The starting design is an antibody Fv that sits against a largely helical surface of an addiction module antidote protein from Alphaproteobacteria.

Target: MSNKIELTTFDAVEAAKDPAVQIELLNMAWEDGNSEAITHALSVIAKARGMSATAEEAGITRPALYKALSEKGNPSLSSLLGIMRALGVKADFHLA

Starting design: VH: QVQLQESGAEVMKPGASVKISCKATGYISKNLYIEWMKQRPGGGLEYIGEIIIAKGTAYYNEKFKGKATFTADTSSNTAYMQLSSLTSEDSAVYYCARLVGYTYYWGQGTTLTVSS VL: DIELTQSPATLSVTPGDSVSLSCRASQSVYNGVHWYQQKSHEPPRLLIKYASTRDSGIPSRFSGSGSGTDFTLSINSVETEDFGMYFCGQDLDDPLTFGGGTKLEIK

In silico complex, binder last:
């Protein structure tokens, strides 16, 4: 996979149904370190897995999930971690 | 099996308030949430909003802010919707629904009739 | 709000006919469209989730297709128990919205 994946929103959601693509998309966003890239990656994964199901597992309303992962969203750290748990993903950290 | 039991039909006068209940039975998840829908005669469904029973966190569709108020009783796994300042436009069947996995389960509906 | 427009409003058919019901969204909802059947005096019943996945226990004569803005529910060889109302709904964006429905009735 390339270091930069540039997909249309349709392509990204369809591709993100594959768990391996989900992890790569999120890892690229974390490497970039841009909060908008991270929330965008999570929004793509959540849309691919189902917004209502993700919200239910995360313990938030669907509208709250959409707002947190929106273009202008800035979720708290606890919200971000809760959404990641609902999506079944974890962050591992390494020394650079 | 997951089931949602709604309270019985209501006949109300304009200007009154009514409280509809929705009790969840069967599998109860930690993050049980209940969505509320309105269906007028011969019409489609309208989303009113939702509540997470254990947290009391509620969201309202903008169209229903000031009309609907959600509360919950965690000990009985029951969600409540209060409709205020009733008019004939509030006459409808009201459904509660919940997501379990990727499937929605619906209550039997509560018919509200508002007549003078 | 995402508007869902269903057509036709009414579809009159004879048992055994195959039919297609249309749902169009005012903006992309990806595959976040779900199809419901509602018989008289009953709550809605989920048929198809995420545009094309049948819910458990739904007969194979029901199928869904489409993505983005155009969605279709197909019923291959309509049976007498299939008559009733059919709605599409989207859960991709706030608020949840539903189409106006298509009534499937016996000719």
């Amino acid at each position: 996979m390339s270091n930069k994946i540039e997909l249309t929103t349709f392509d990204a959601v369809e591709a993100a149904k594959d768990p391996a693509v989900q992890i790569e998309l999120l890892n690229m966003a974390w490497e970039d370190g841009n909060s908008e890239a991270i929330t965008h990656a999570l929004s793509v994964i959540a849309k691919a897995r189902g917004m209502s199901a993700t919200a239910e597992e995360a313990g938030i309303t669907r509208p709250a999930l959409y707002k947190a992962l929106s273009e202008k969203g800035n979720p708290s750290l606890s919200s971000l971690l809760g959404i990641m748990r609902a999506l079944g993903v974890k962050a591992d950290f390494h020394l650079a | 099996q997951v089931q949602l039991q709604e309270s019985g039909a209501e006949v109300m006068k304009p200007g009154a308030s009514v409280k509809i209940s929705c009790k969840a039975t069967g599998y109860i998840s930690k993050n049980l949430y209940i969505e509320w829908m309105k269906q007028r005669p011969g019409g489609g469904l309208e989303y009113i909003g939702e509540i997470i029973i254990a947290k009391g966190t509620a969201y309202y569709n903008e169209k229903f802010k000031g009309k609907a108020t959600f509360t919950a009783d965690t000990s009985s796994n029951t969600a409540y919707m209060q409709l205020s300042s009733l008019t004939s436009e509030d006459s409808a069947v009201y459904y509660c629904a919940r997501l379990v996995g990727y499937t929605y389960y619906w209550g039997q509906g509560t018919t509200l009739t508002v007549s003078s | 709000d995402i508007e869902l427009t269903q057509s036709p409003a009414t579809l009159s058919v004879t048992p055994g006919d195959s039919v297609s019901l249309s749902c169009r969204a005012s903006q992309s909802v990806y595959n976040g469209v779900h199809w419901y059947q509602q018989k008289s005096h009953e709550p809605p019943r989920l048929l198809i989730k995420y545009a094309s996945t049948r819910d458990s226990g739904i007969p194979s004569r029901f199928s869904g297709s489409g993505s983005g803005t155009d969605f279709t529910l197909s019923i291959n060889s309509v049976e007498t128990e299939d008559f009733g109302m059919y709605f599409c709904g989207q859960d991709l964006d706030d608020p949840l919205t539903f189409g106006g429905g298509t009534k499937l009735e016996i000719k």

Numbering is sequential along each chain. Binder residues are marked VH or VL, and unmarked residues belong to the target. The VH loops lie along the stretch from R49 to P63, while the VL loops share that stretch and extend to K47, V13 and T9. All structures and changes in binding described here come from computation, not experiment.

Round 1 tests VL Y30E/L96Y. VL Y30 rests against T9, V13 and K47, and VL L96 against R62. Predicted binding is reduced, and the starting design remains the current lead. The variant cannot be placed reliably. A charge near nonpolar V13 or extra bulk beside R62 could be responsible.

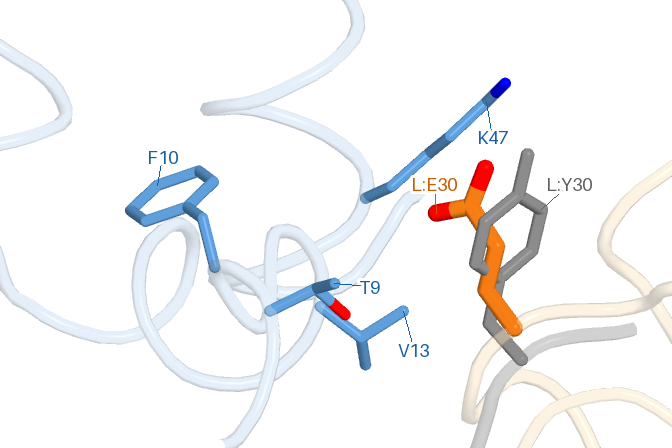
VL Y30E near T9, F10, V13 and K47, with the old side chain gray, the new one orange and target residues blue. Throughout, dashed lines are the polar contacts of just the one model drawn; only those that persist from model to model count as bonds in the text.

Round 2 makes VH G101N, at a glycine that only grazes A53. Predicted binding is essentially unchanged, and the mutation is not kept. The asparagine finds no lasting partner, and VH Y102 loses its hydrogen bond to the R49 backbone, which suggests that this bond matters little.

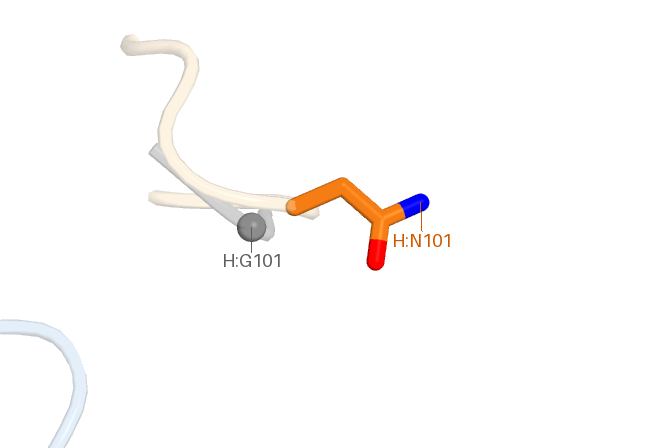
VH G101N, with no target residue near enough to be drawn.

In round 3, VH Y59L replaces a ring lying against P63. The predicted effect is strongly negative, and no dependable pose emerges. Aromatic rings stack well on proline, and a branched leucine probably cannot supply the same flat surface.

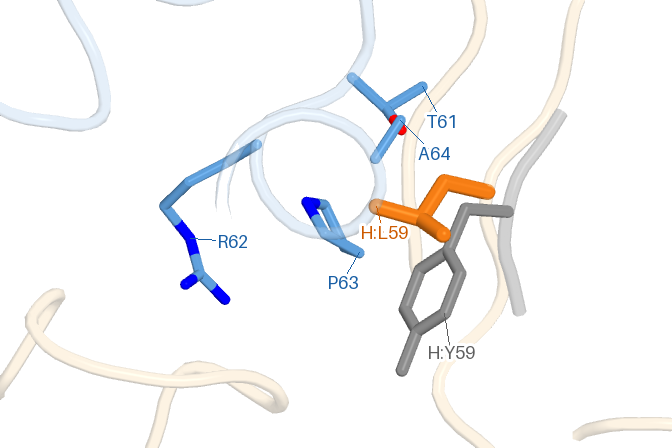
VH Y59L near T61, R62, P63 and A64, with the variant overlaid on the earlier pose.

Round 4 applies VL D91Q to an aspartate hydrogen-bonded to S52. The variant is predicted to bind more weakly, and its placement is uncertain. Glutamine is longer and neutral, so it may meet the serine less well than a short carboxylate does.

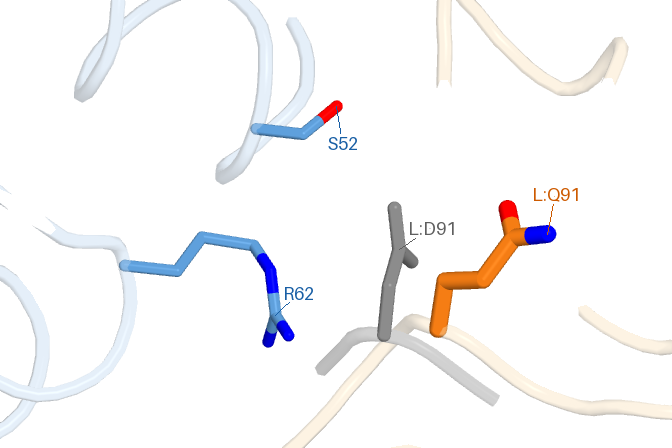
VL D91Q beside S52 and R62.

Round 5 combines VH S29H/VL L96A, altering a hydrogen-bond partner of E56 and the leucine against R62. The pair is predicted to be damaging. No trustworthy pose is available to show whether the larger histidine or the smaller alanine is the cause.

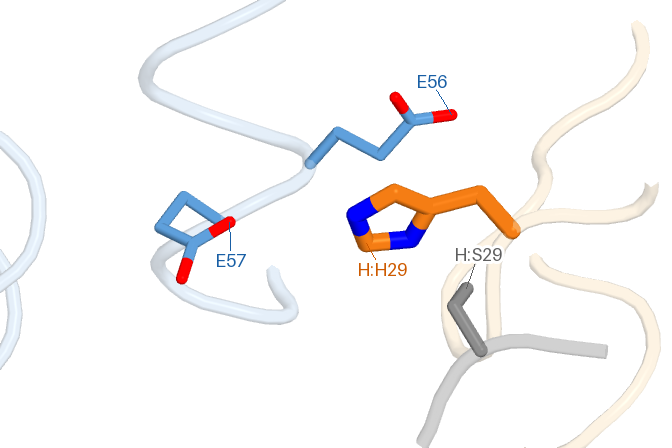
VH S29H beside E56 and E57.

Round 6 introduces VH Y33V, where tyrosine lies against E56 and hydrogen-bonds to the S52 backbone. Predicted binding is improved, and this variant becomes the current lead. Valine only brushes E56, but VH N31 now packs there and VL D93 hydrogen-bonds to Y66, while the VH Y102 bond to R49 disappears. The benefit may come from how the surrounding loops settle in this design, more than from valine itself.

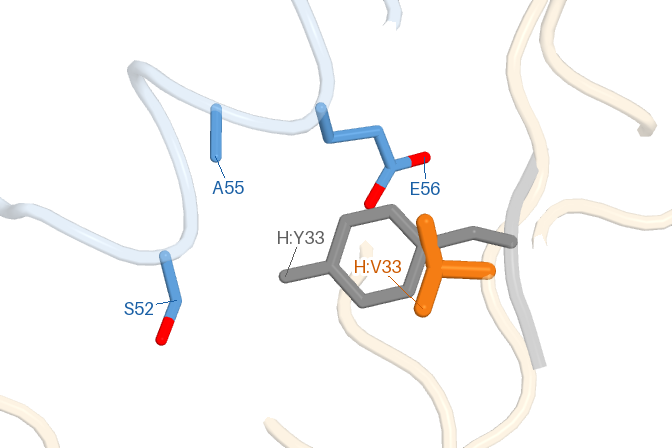
VH Y33V near S52, A55 and E56.

In round 7, VL D94I replaces an aspartate that forms a salt bridge with R62 and touches P63. Predicted binding is sharply reduced, with no well-defined pose. The likely cost is putting a hydrophobic side chain where an acid offsets the arginine's charge.

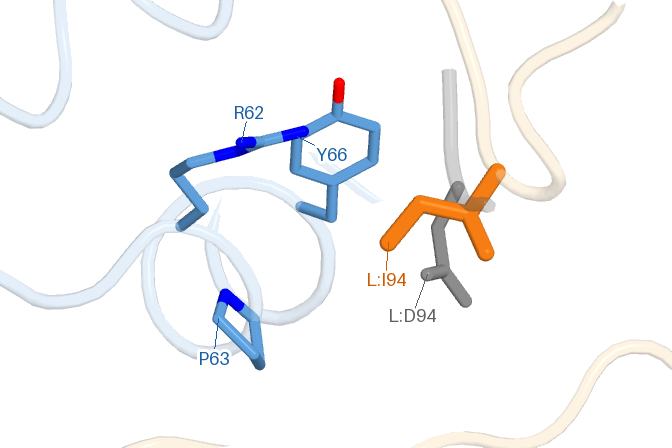
VL D94I near R62, P63 and Y66.

Round 8 tests VH L99H/VL Y50D. The leucine covers S52 and A53, and the tyrosine covers G50. The predicted effect is negative. Histidine merely skims S52 and E56, aspartate holds no stable contact, and VH Y104 loses a hydrogen bond to S52. Lost packing at either position could explain the result.

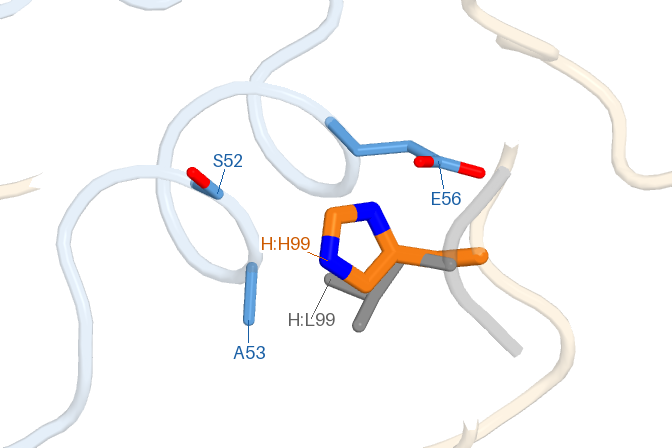
VH L99H near S52, A53 and E56.

Round 9 makes VH E50W/VL L96Y. The glutamate touches T61 and hydrogen-bonds to the backbone of R62, the residue that the leucine also contacts. The variant is predicted to bind much more weakly and has no reliable placement. Two large rings plausibly crowd this site, although their effects cannot be separated.

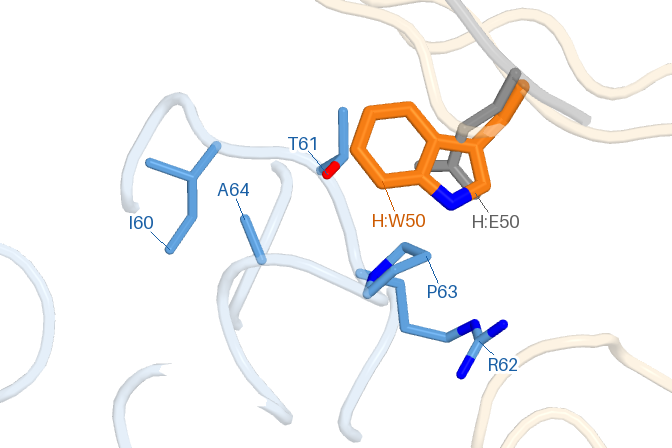
VH E50W near I60 through A64, with the variant overlaid on the earlier pose.

Round 10 combines VH Y104R/VL L92N. The tyrosine hydrogen-bonds to S52, and the leucine leans on K47. The pair is predicted to be advantageous and joins VH Y33V in the current lead. Arginine keeps the S52 bond, while asparagine nestles against K47 and M51 and hydrogen-bonds to their backbones. VL D94 also gains contact with Y66. An amide satisfying exposed backbone near a helix end is a plausible reason, but neither mutation is tested alone.

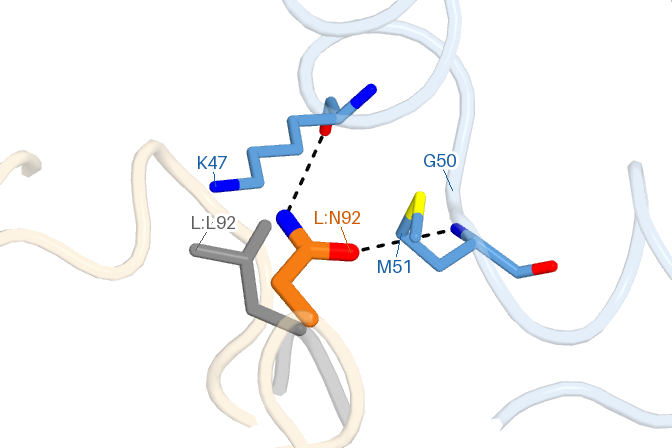
VL L92N near K47, G50 and M51.

Round 11 tests VH I52D/VL Y30L. The isoleucine sits on I60 and T61, and the tyrosine now meets V13, V44 and K47. Predicted binding is reduced. Leucine still packs, against V13, K47 and A48, but aspartate hardly reaches G59 and T61. VH S29 and VH N31 release E56, although VH V33 gains contact with T61 and VL D94 with R62. A charge beside hydrophobic I60 seems the likelier liability.

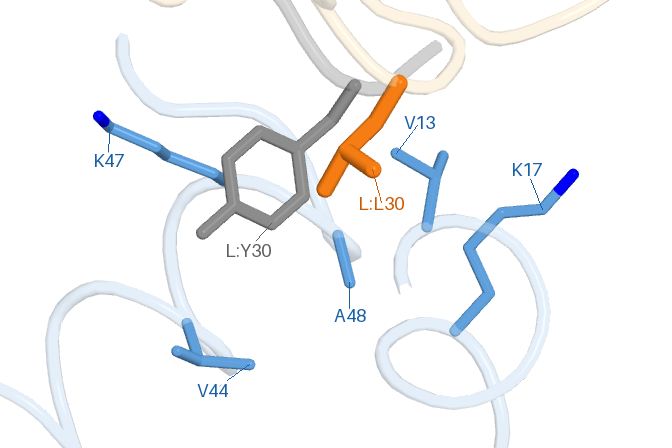
VL Y30L near V13, K17, V44, K47 and A48.

In round 12, VH L99F/VL P95H changes a leucine now resting on S52 and a proline at the fringe of R62. The variant is predicted to bind more tightly and becomes the current lead. Phenylalanine spans S52, A53 and E56, while histidine stays peripheral. VH E35 and VH E50 form salt bridges with R62. Broader packing and charge pairing apparently outweigh the approach of positive VH R104 to R62 and the loss of E56 contacts from VH S29 and VH N31. Either mutation could contribute.

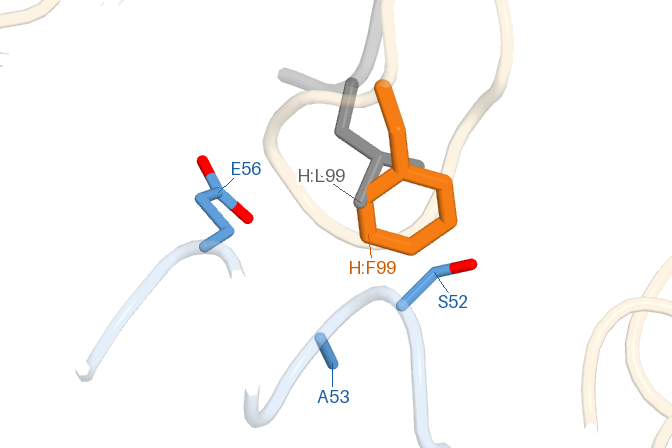
VH L99F near S52, A53 and E56.

Round 13 makes VH V100T/VL S28N, at a valine against E56 and a serine just within reach of V13. The predicted effect is strongly negative. Both new residues make only glancing contact. VH F99 comes away from A53 and E56 and the VH E35 salt bridge breaks, while VH S29 and VH N31 return to E56. Polar threonine may unsettle the loop carrying the phenylalanine, though the VL mutation cannot be excluded.

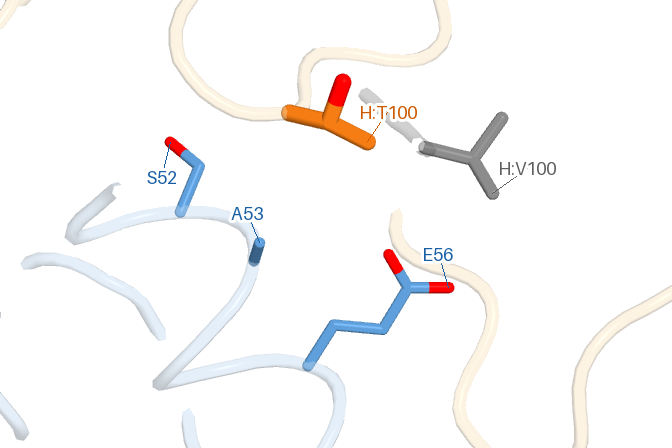
VH V100T near S52, A53 and E56, with the earlier binder overlaid on the new pose.

Round 14 tests VH F99W/VL L96W, enlarging the ring over S52, A53 and E56 and the leucine beside R62. The pair is predicted to be severely damaging. VH W99 touches and hydrogen-bonds to S52 but gives up the other contacts, and VL W96 scarcely meets S52 and R62. The VH E35 and VH E50 salt bridges and the VH R104 bond to S52 are lost, although VH S29 and VH N31 regain E56. The added bulk probably disrupts the fit around R62.

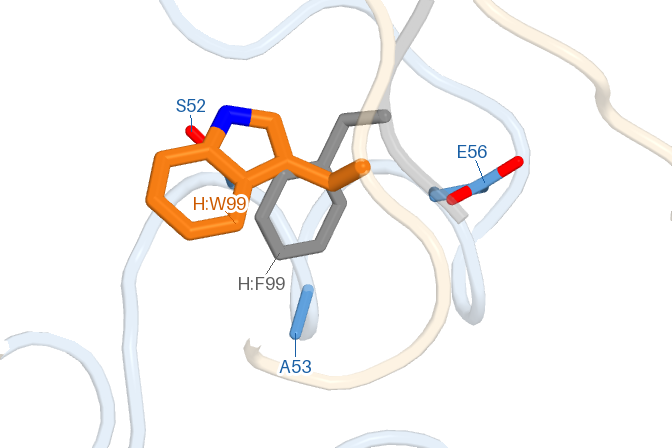
VH F99W near S52, A53 and E56.

Round 15 restores the original tyrosine with VH V33Y, at a valine that no longer has a consistent contact. Predicted binding is about unchanged, so valine stays. Tyrosine packs against E56, and VH S29 and VH N31 hydrogen-bond there again, but VH F99 leaves E56 and VH E50 leaves P63. These exchanges seem to cancel, suggesting that valine's earlier advantage depends on its surroundings.

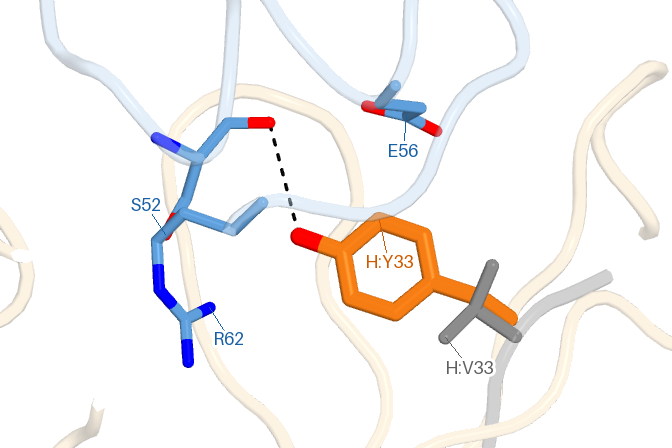
VH V33Y near S52, E56 and R62.

Round 16 applies VL Y30W to a tyrosine now lying against A16 and K47. The mutation is predicted to be tolerated, without a clear gain, and is not adopted. Tryptophan additionally reaches V13, V44 and A48. The contacts do not explain why the wider coverage brings no benefit.

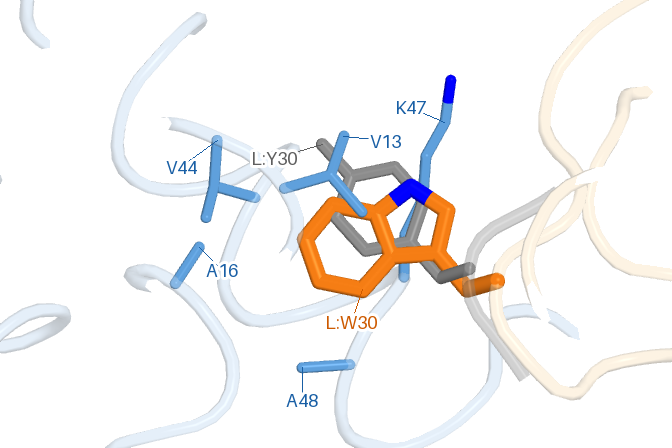
VL Y30W near V13, A16, V44, K47 and A48.

The best design overall is the lead from round 12, carrying VH Y33V/L99F/Y104R and VL L92N/P95H. Its predicted binding is greatly improved over the start, and its interface is modelled with confidence.

Final design: VH: QVQLQESGAEVMKPGASVKISCKATGYISKNLVIEWMKQRPGGGLEYIGEIIIAKGTAYYNEKFKGKATFTADTSSNTAYMQLSSLTSEDSAVYYCARFVGYTRYWGQGTTLTVSS VL: DIELTQSPATLSVTPGDSVSLSCRASQSVYNGVHWYQQKSHEPPRLLIKYASTRDSGIPSRFSGSGSGTDFTLSINSVETEDFGMYFCGQDNDDHLTFGGGTKLEIK

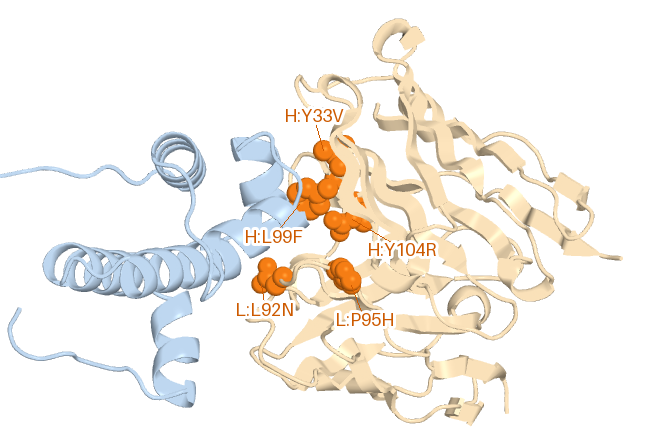
The final complex, with the target pale blue, the binder pale orange and side chains that differ from the start as orange spheres.

Against this target, the predictions favor a binder that meets R62 with acids, at VH E35 and VH E50, and covers the helix face of S52, A53 and E56 with nonpolar side chains, at VH F99 and VH V100. S52 also takes hydrogen bonds with VL D91 and VH R104, and a small amide at VL N92 suits the backbone of K47 and M51. Single mutations give the clearest support for keeping the ring of VH Y59 on P63 and the aspartates VL D91 and VL D94. Paired mutations suggest, less firmly, keeping aliphatic residues at VH I52 and VL L96, while VL position 30 accepts tyrosine or tryptophan.

The predictions disfavor removing acids near R62, crowding it with large rings, and putting polar or charged groups in place of hydrophobic packing. Extra contacts at the rim do not appear to compensate for a disturbed center.